Engineer: The target is a surface-adhesin E family protein from an unclassified Burkholderia: MKRLFAPVLVSMVLVGTAHSANWQELTRGDHVRLLVDLGSMKFDSAGFVRAWVKWEYDSPQTWTENIRYKTKVVQYNIDCRGGRFDNPAGYIYRSDGTVATSWDLPSPMKSIVPDSVADVVTTGLCAGSR

The starting binder is a nanobody, numbered sequentially rather than by an antibody scheme: QVQLQESGGGLVQAGGSLRLSCAVSGSIFDIEILGWYRQAPGKQREFVASIAFFGATEYRDSVKGRFTISRDNAKNTVYLQMNSLKPEDTAVYYCNAKVENARGSFGIYDYWGQGTQVTVSS

Co-folded model of the target and the binder:
Amino acid sequence: MKRLFAPVLVSMVLVGTAHSANWQELTRGDHVRLLVDLGSMKFDSAGFVRAWVKWEYDSPQTWTENIRYKTKVVQYNIDCRGGRFDNPAGYIYRSDGTVATSWDLPSPMKSIVPDSVADVVTTGLCAGSR
Amino acid sequence: QVQLQESGGGLVQAGGSLRLSCAVSGSIFDIEILGWYRQAPGKQREFVASIAFFGATEYRDSVKGRFTISRDNAKNTVYLQMNSLKPEDTAVYYCNAKVENARGSFGIYDYWGQGTQVTVSS
């Protein structure tokens, strides 16, 4: 009599540590996706949220006369209770992954304009912090 | 919608100066790049200068050292100081705003003013 051993498929789901990046799509347009890194998102008891947001274009875009880029990554610092934000840091990448330009300094907090990119970002991230 | 209104154009002698202004108004203030372009008769529109919202500037090589772009964030206005003007600077100067907009189709949109004439006589 043949012993039929069913193979036990051991699916090792690595319930691992949180990765430093976990890009989730917030929205998309005709030629661009907007994503947020949930892995680096931070929030505090005062109702502030910090997150990195990425623009991912399907083809290179023109920044200025001689600079082409495909990816923009911007830090959002959001006062969810006050309805204001700033962009204290960011990077604009060429298609080859090199940095075309960057900044790392606070800017004045500004109001969230309805139907703006900031409105999309804050609506998504402030709902998650509640 | 973003609206752009240029001023400060005119007739000036070679070696002279002009200051262009562009007031940006409308419901959208999330402007990524403000800039100046120019178009001479029979030529394609060409880049002159730009300023990013974080203050980084870029210039066409032929205007470096003569032209200075600046912005007043409280007034949402961009300026072009044009010094040491030459006849080849004669053109219609256009203000441009690159705006990321989520209404309808998400994307980057260019908005243009109607232009202001700069004429440099020799």

Where is the site?

Analyst: It spans target strands bearing Val32, Leu34, Trp55, Tyr57, Trp63, Lys72 and Trp103, nearby loops, and helical Val117 and Val120. All structures and binding effects here are computed estimates, untested by experiment.

Engineer: The first variant has aspartate in place of the binder's Glu100 and lysine in place of Arg103, both in CDR3. Does that help or harm binding?

Analyst: Glu100 hydrogen-bonds to the target's Trp55 and Tyr57 and forms a salt bridge with Lys72; Arg103 shares a backbone hydrogen bond with target Asp115. The prediction is neither, really, so the start remains the parent sequence. Asp100 keeps the bridge and meets target Val117 but loses both hydrogen bonds, while Lys103 has no stable partner. A new bond from the binder's Phe106 backbone to Tyr57 may compensate.

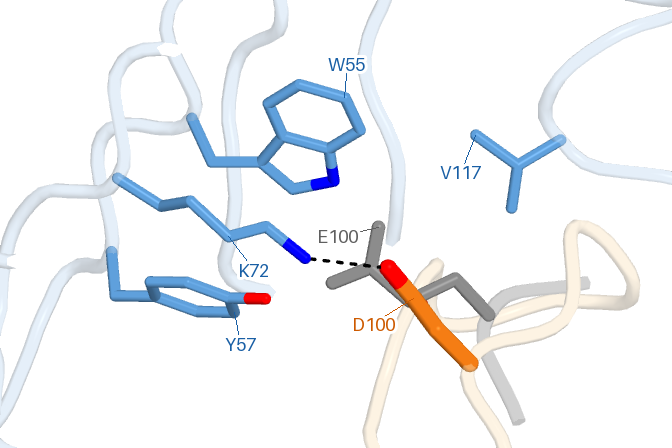
Aspartate in place of Glu100, with the old side chain gray, the new one orange, and target Trp55, Tyr57 and Lys72 blue. Only one of the repeated predictions is pictured each time, with dashes for its possible hydrogen bonds; only those that persist from model to model count as bonds in the text.

Engineer: Is leucine in place of Ile33 in CDR1, with tyrosine in place of Phe106 in CDR3, worth pursuing?

Analyst: Ile33 rests against target Trp63, and Phe106 covers Thr27 through Gly29, Val32, Leu34 and Val117. Predicted binding is about unchanged, so no. Leu33 adds target Thr64 and Tyr106 trades Val117 for Val120, suggesting that similar shapes serve equally.

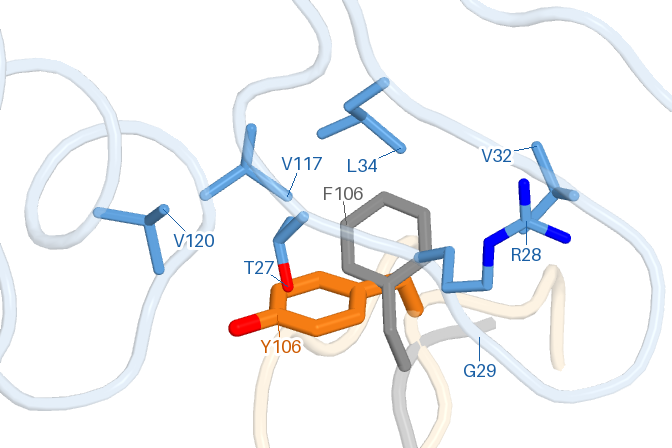
Tyrosine in place of Phe106, with target Thr27, Val32, Leu34 and Val120.

Engineer: Which way does affinity move with leucine in place of Phe54 in CDR2 and valine in place of Ala102 in CDR3?

Analyst: Phe54 lies against target Trp63 and Trp103, while Ala102 grazes Asp115 through Val117 and Val120. Predicted affinity moves sharply downward. No reliable complex emerges, so lost aromatic packing and crowding by the branched valine are only possibilities.

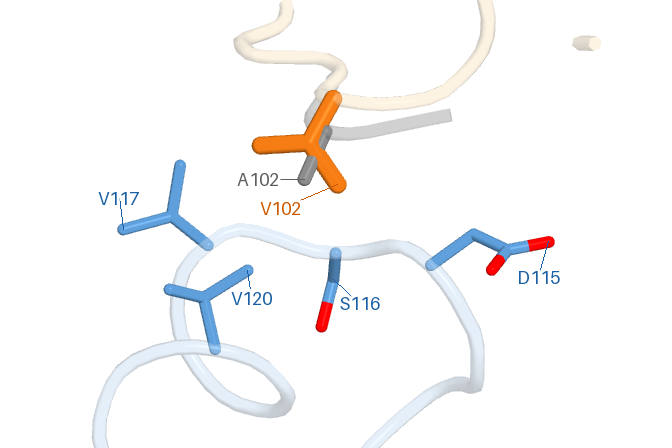
Valine in place of Ala102, with target Asp115, Ser116, Val117 and Val120.

Engineer: How does the binder fare with tyrosine in place of both Asp30, in CDR1, and Glu100?

Analyst: Its Asp30 skims target Val117 and Ala118, and Glu100 engages Trp55, Tyr57 and Lys72. It is predicted to fare far worse, with no dependable placement. Losing the charge opposite Lys72 is a plausible cause, though either ring might crowd the interface.

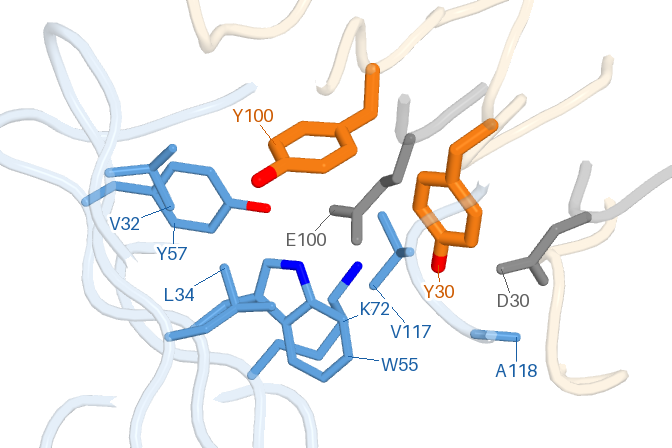
Tyrosine in place of Glu100 and Asp30, with target Trp55, Tyr57, Lys72 and Val117.

Engineer: Does aspartate in place of Glu58 in CDR2, with tyrosine in place of Phe106, sacrifice binding strength?

Analyst: Glu58 leans on target Thr64, and Phe106 covers the patch around Leu34. No, modeled strength is about preserved, and the parent sequence stands. Asp58 hydrogen-bonds to target Thr64 and Asn66, and Tyr106 to Thr27. Lost bonds from Glu100 to target Tyr57 and from Ser105 to target Asp30 may offset those gains.

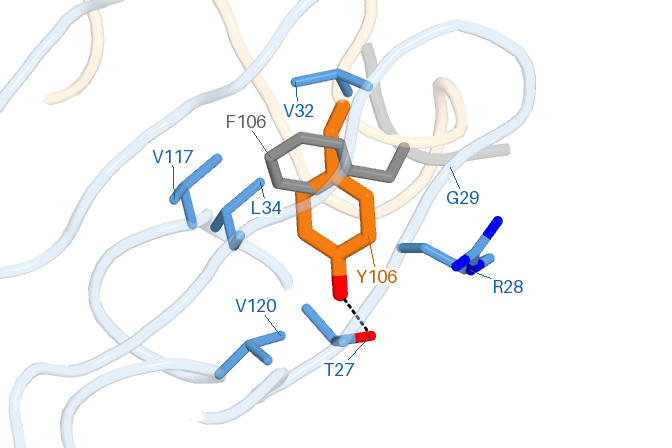
Tyrosine in place of Phe106, with target Thr27, Leu34, Val117 and Val120.

Engineer: Is aspartate in place of Glu58, with glycine in place of Ala102, an improvement or a regression?

Analyst: Glu58 meets target Thr64, and Ala102 sits loosely by Asp115. The variant is predicted to perform on par, so it is not kept. Asp58 hydrogen-bonds to Thr64 and Gly102 to the Asp115 backbone, but glycine's flexibility may cost what those bonds supply.

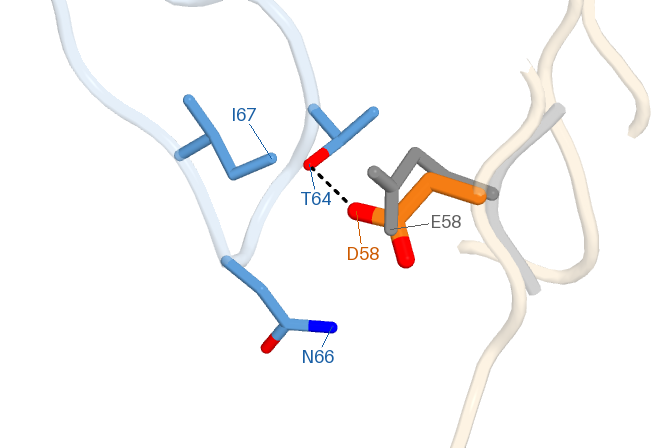
Aspartate in place of Glu58, with target Thr64, Asn66 and Ile67.

Engineer: Tell me plainly whether leucine in place of Phe53 in CDR2, with valine in place of Asn101 in CDR3, helps or harms.

Analyst: Phe53 presses on target Trp103, while Asn101 brushes Asp115 and Val117. The pair harms predicted binding. Leu53 only grazes target Lys110, Val101 stays marginal, and the binder's Phe54 exchanges Trp63 for Asn87. The aromatic cluster probably loosens.

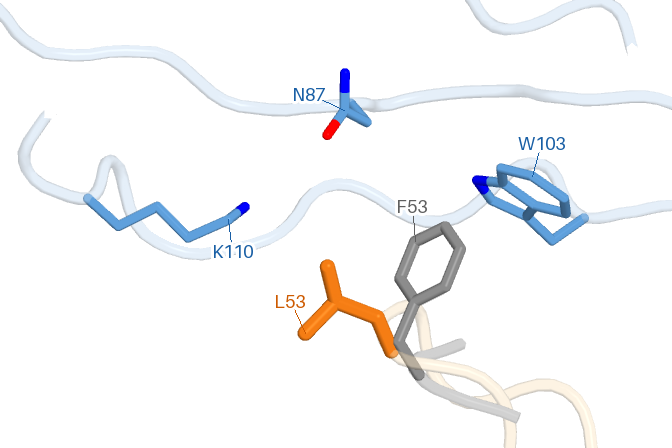
Leucine in place of Phe53, with target Asn87, Trp103 and Lys110.

Engineer: Is aspartate in place of Glu58, with threonine in place of Ser105 in CDR3, worth pursuing?

Analyst: Glu58 touches target Thr64, and Ser105 hydrogen-bonds to target Asp30. Yes, it is predicted to bind better and becomes the parent sequence. Asp58 hydrogen-bonds to Thr64, while Thr105 trades serine's bond for packing against target Gly29 and Asp30. Earlier Asp58 variants merely tie, so threonine's extra methyl may matter, but neither replacement appears alone.

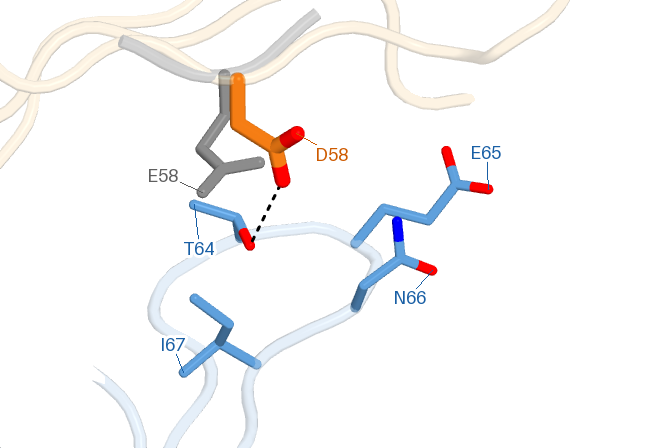
Aspartate in place of Glu58, with target Thr64, Glu65 and Asn66.

Engineer: Where does affinity go with arginine in place of both Lys98 and Gly107 in CDR3?

Analyst: Lys98 scarcely reaches target Thr62 and Trp63, and Gly107 skims Val32. Computed affinity moves upward, and both replacements join the parent sequence. Arg98 lies against Thr62 and hydrogen-bonds to its backbone, while Arg107 finds no lasting partner. Thr105 gains a backbone bond with target Asp30, and Phe106 gains Val117 and Val120 while leaving Trp55. Arginine's reach at 98 plausibly contributes, though the credit belongs to the pair.

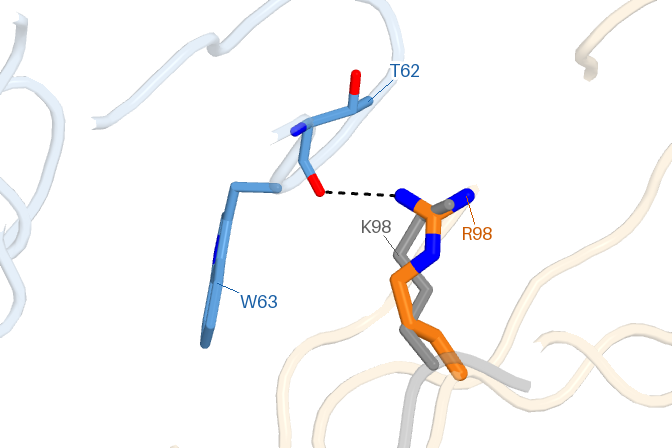
Arginine in place of Lys98, with target Thr62 and Trp63.

Engineer: How does lysine in place of Phe29 in CDR1, with leucine in place of Phe106, fare against that parent sequence?

Analyst: Phe29 contacts target Val113, and Phe106 now covers Thr27, Val32, Leu34, Val117 and Val120. It fares far worse in the predictions. Lys29 merely brushes target Met109 and Lys110, and Leu106 keeps the strand contacts but misses both helical valines. Reduced hydrophobic burial at either position could explain it.

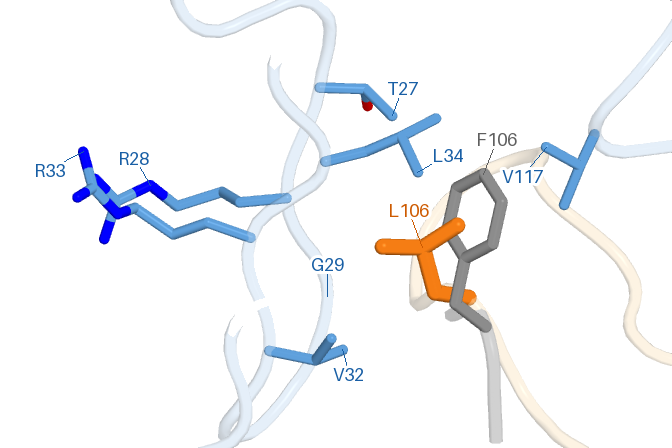
Leucine in place of Phe106, with target Thr27, Val32, Leu34 and Val117.

Engineer: Does valine in place of Phe54, with leucine in place of Arg98, sacrifice strength?

Analyst: Phe54 spans target Trp63 and Trp103, and Arg98 bonds to Thr62. Yes, a great deal of predicted strength goes. Val54 reaches only Trp103, which the binder's Phe53 leaves, and Leu98 hardly meets Thr62. Valine seems too short to span the rings, and leucine's side chain cannot hydrogen-bond.

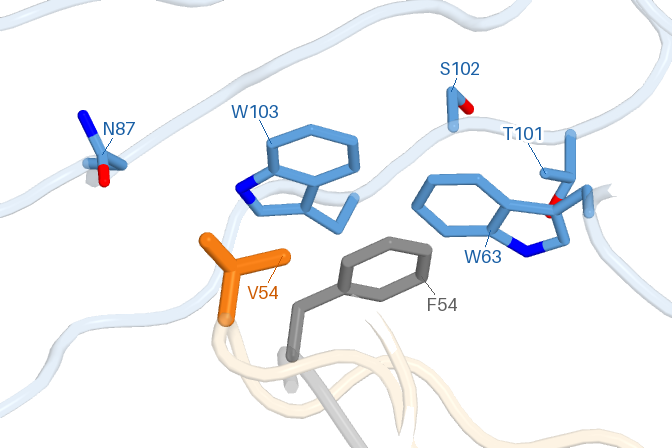
Valine in place of Phe54, with target Trp63, Asn87 and Trp103.

Engineer: Take asparagine in place of Asp58 and tyrosine in place of Ile108 in CDR3. Improvement or regression?

Analyst: Asp58 hydrogen-bonds to target Thr64 and Asn66, and Ile108 rests on Tyr57. A large regression is predicted. Asn58 has no stable contact, while Tyr108 meets target Trp63 and bonds to Lys72. Other bonds form with Trp63, but the binder's Asp30 loses Ser116 and Val117, suggesting a shift that costs more than it gains.

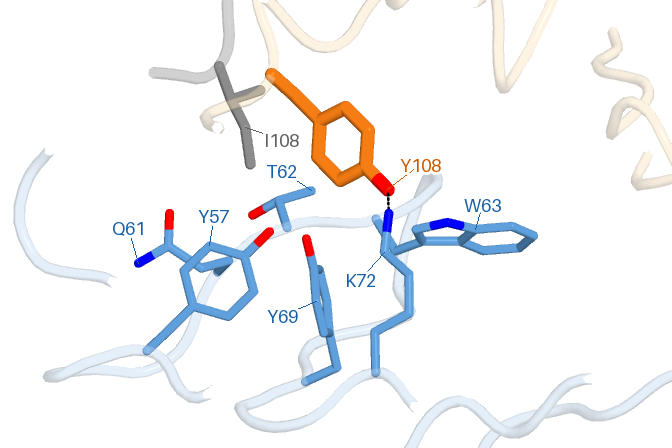
Tyrosine in place of Ile108, with target Tyr57, Trp63 and Lys72.

Engineer: Does phenylalanine in place of Glu100, with histidine in place of Arg103, help or harm?

Analyst: Glu100 holds target Trp55, Tyr57 and Lys72, and Arg103 lies against Asp115. The pair harms expected binding severely, leaving no trustworthy arrangement to inspect. As with tyrosine, an uncharged ring at 100 probably suits those polar partners poorly, though histidine may contribute.

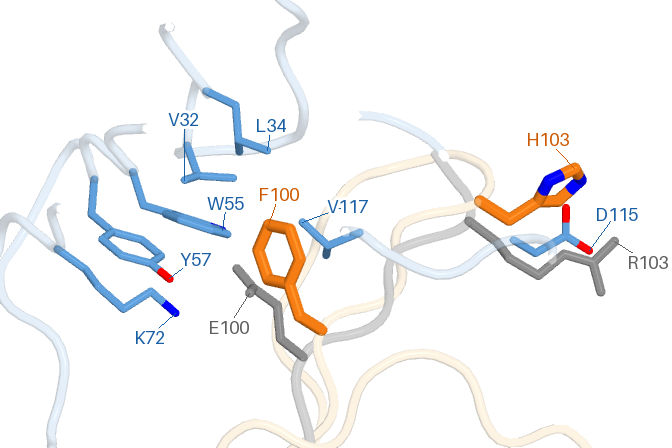
Phenylalanine in place of Glu100 and histidine in place of Arg103, with target Trp55, Tyr57, Lys72 and Asp115.

Engineer: Is arginine in place of Phe29, with methionine in place of Phe54, worth pursuing?

Analyst: Phe29 sits on target Val113, and Phe54 on Trp63 and Trp103. No, it is predicted to bind far worse. Arg29 moves to target Lys110, making a backbone hydrogen bond, while Met54 retains both tryptophans. The cost may be the lost Val113 contact or a flexible chain packing less well than a ring.

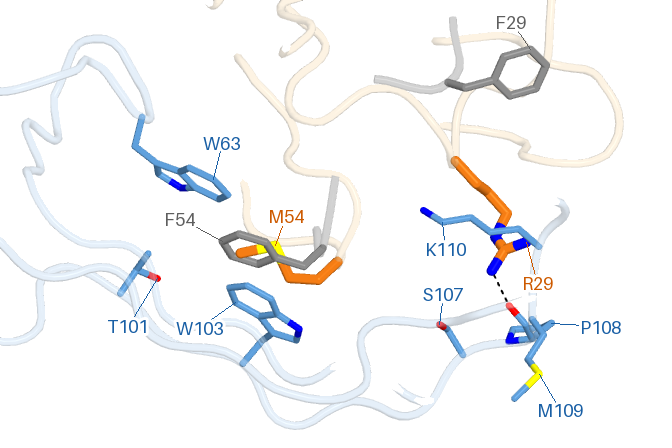
Methionine in place of Phe54 and arginine in place of Phe29, with target Trp63, Trp103 and Lys110.

Engineer: Which direction does affinity move with lysine in place of Glu32 in CDR1 and glycine in place of Phe106?

Analyst: Glu32 touches target Trp63 and forms a salt bridge with Lys72, while Phe106 covers the hydrophobic patch. Modeled affinity falls steeply, and no credible complex forms. Repulsion from Lys72 and removal of the ring are both plausible causes.

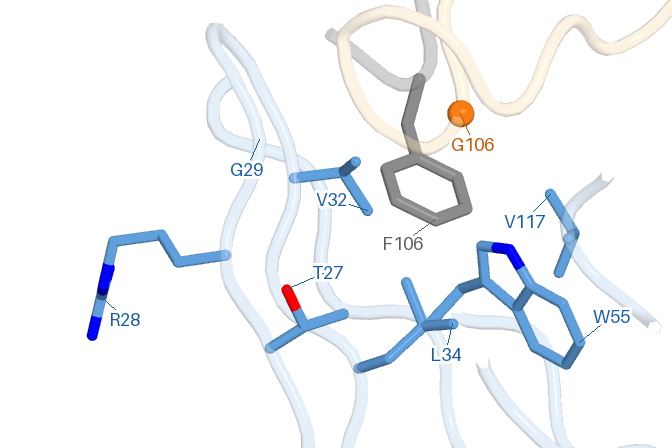
Glycine in place of Phe106, with target Val32, Leu34, Trp55 and Val117.

Engineer: Which design comes out best?

Analyst: The parent sequence carrying Asp58, Arg98, Thr105 and Arg107 is predicted to bind far better than the start, with moderate confidence in its interface: QVQLQESGGGLVQAGGSLRLSCAVSGSIFDIEILGWYRQAPGKQREFVASIAFFGATDYRDSVKGRFTISRDNAKNTVYLQMNSLKPEDTAVYYCNARVENARGTFRIYDYWGQGTQVTVSS

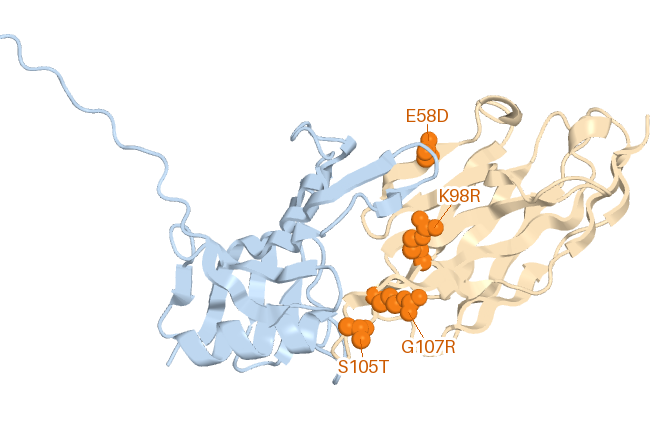
The final complex, with the target pale blue, the binder pale orange, and side chains that differ from the start as orange spheres.

Engineer: What does this target want from a binder?

Analyst: The predictions favor aromatic rings at binder positions 53 and 54 against target Trp63 and Trp103, phenylalanine or tyrosine at 106 over the patch around Leu34, and Phe29 against Val113. They favor acids at 32 and 100 facing target Lys72, aspartate at 58 by Thr64 and Asn66 together with threonine at 105, and arginine at 98 by Thr62. Its companion Arg107 has no evident contact role.

Because replacements come in pairs, these individual preferences are inferences. On that basis, the predictions argue against removing those aromatic rings, placing positive charge at 29 or 32, neutralizing 58, or adding bulk at 100, 102 or 108.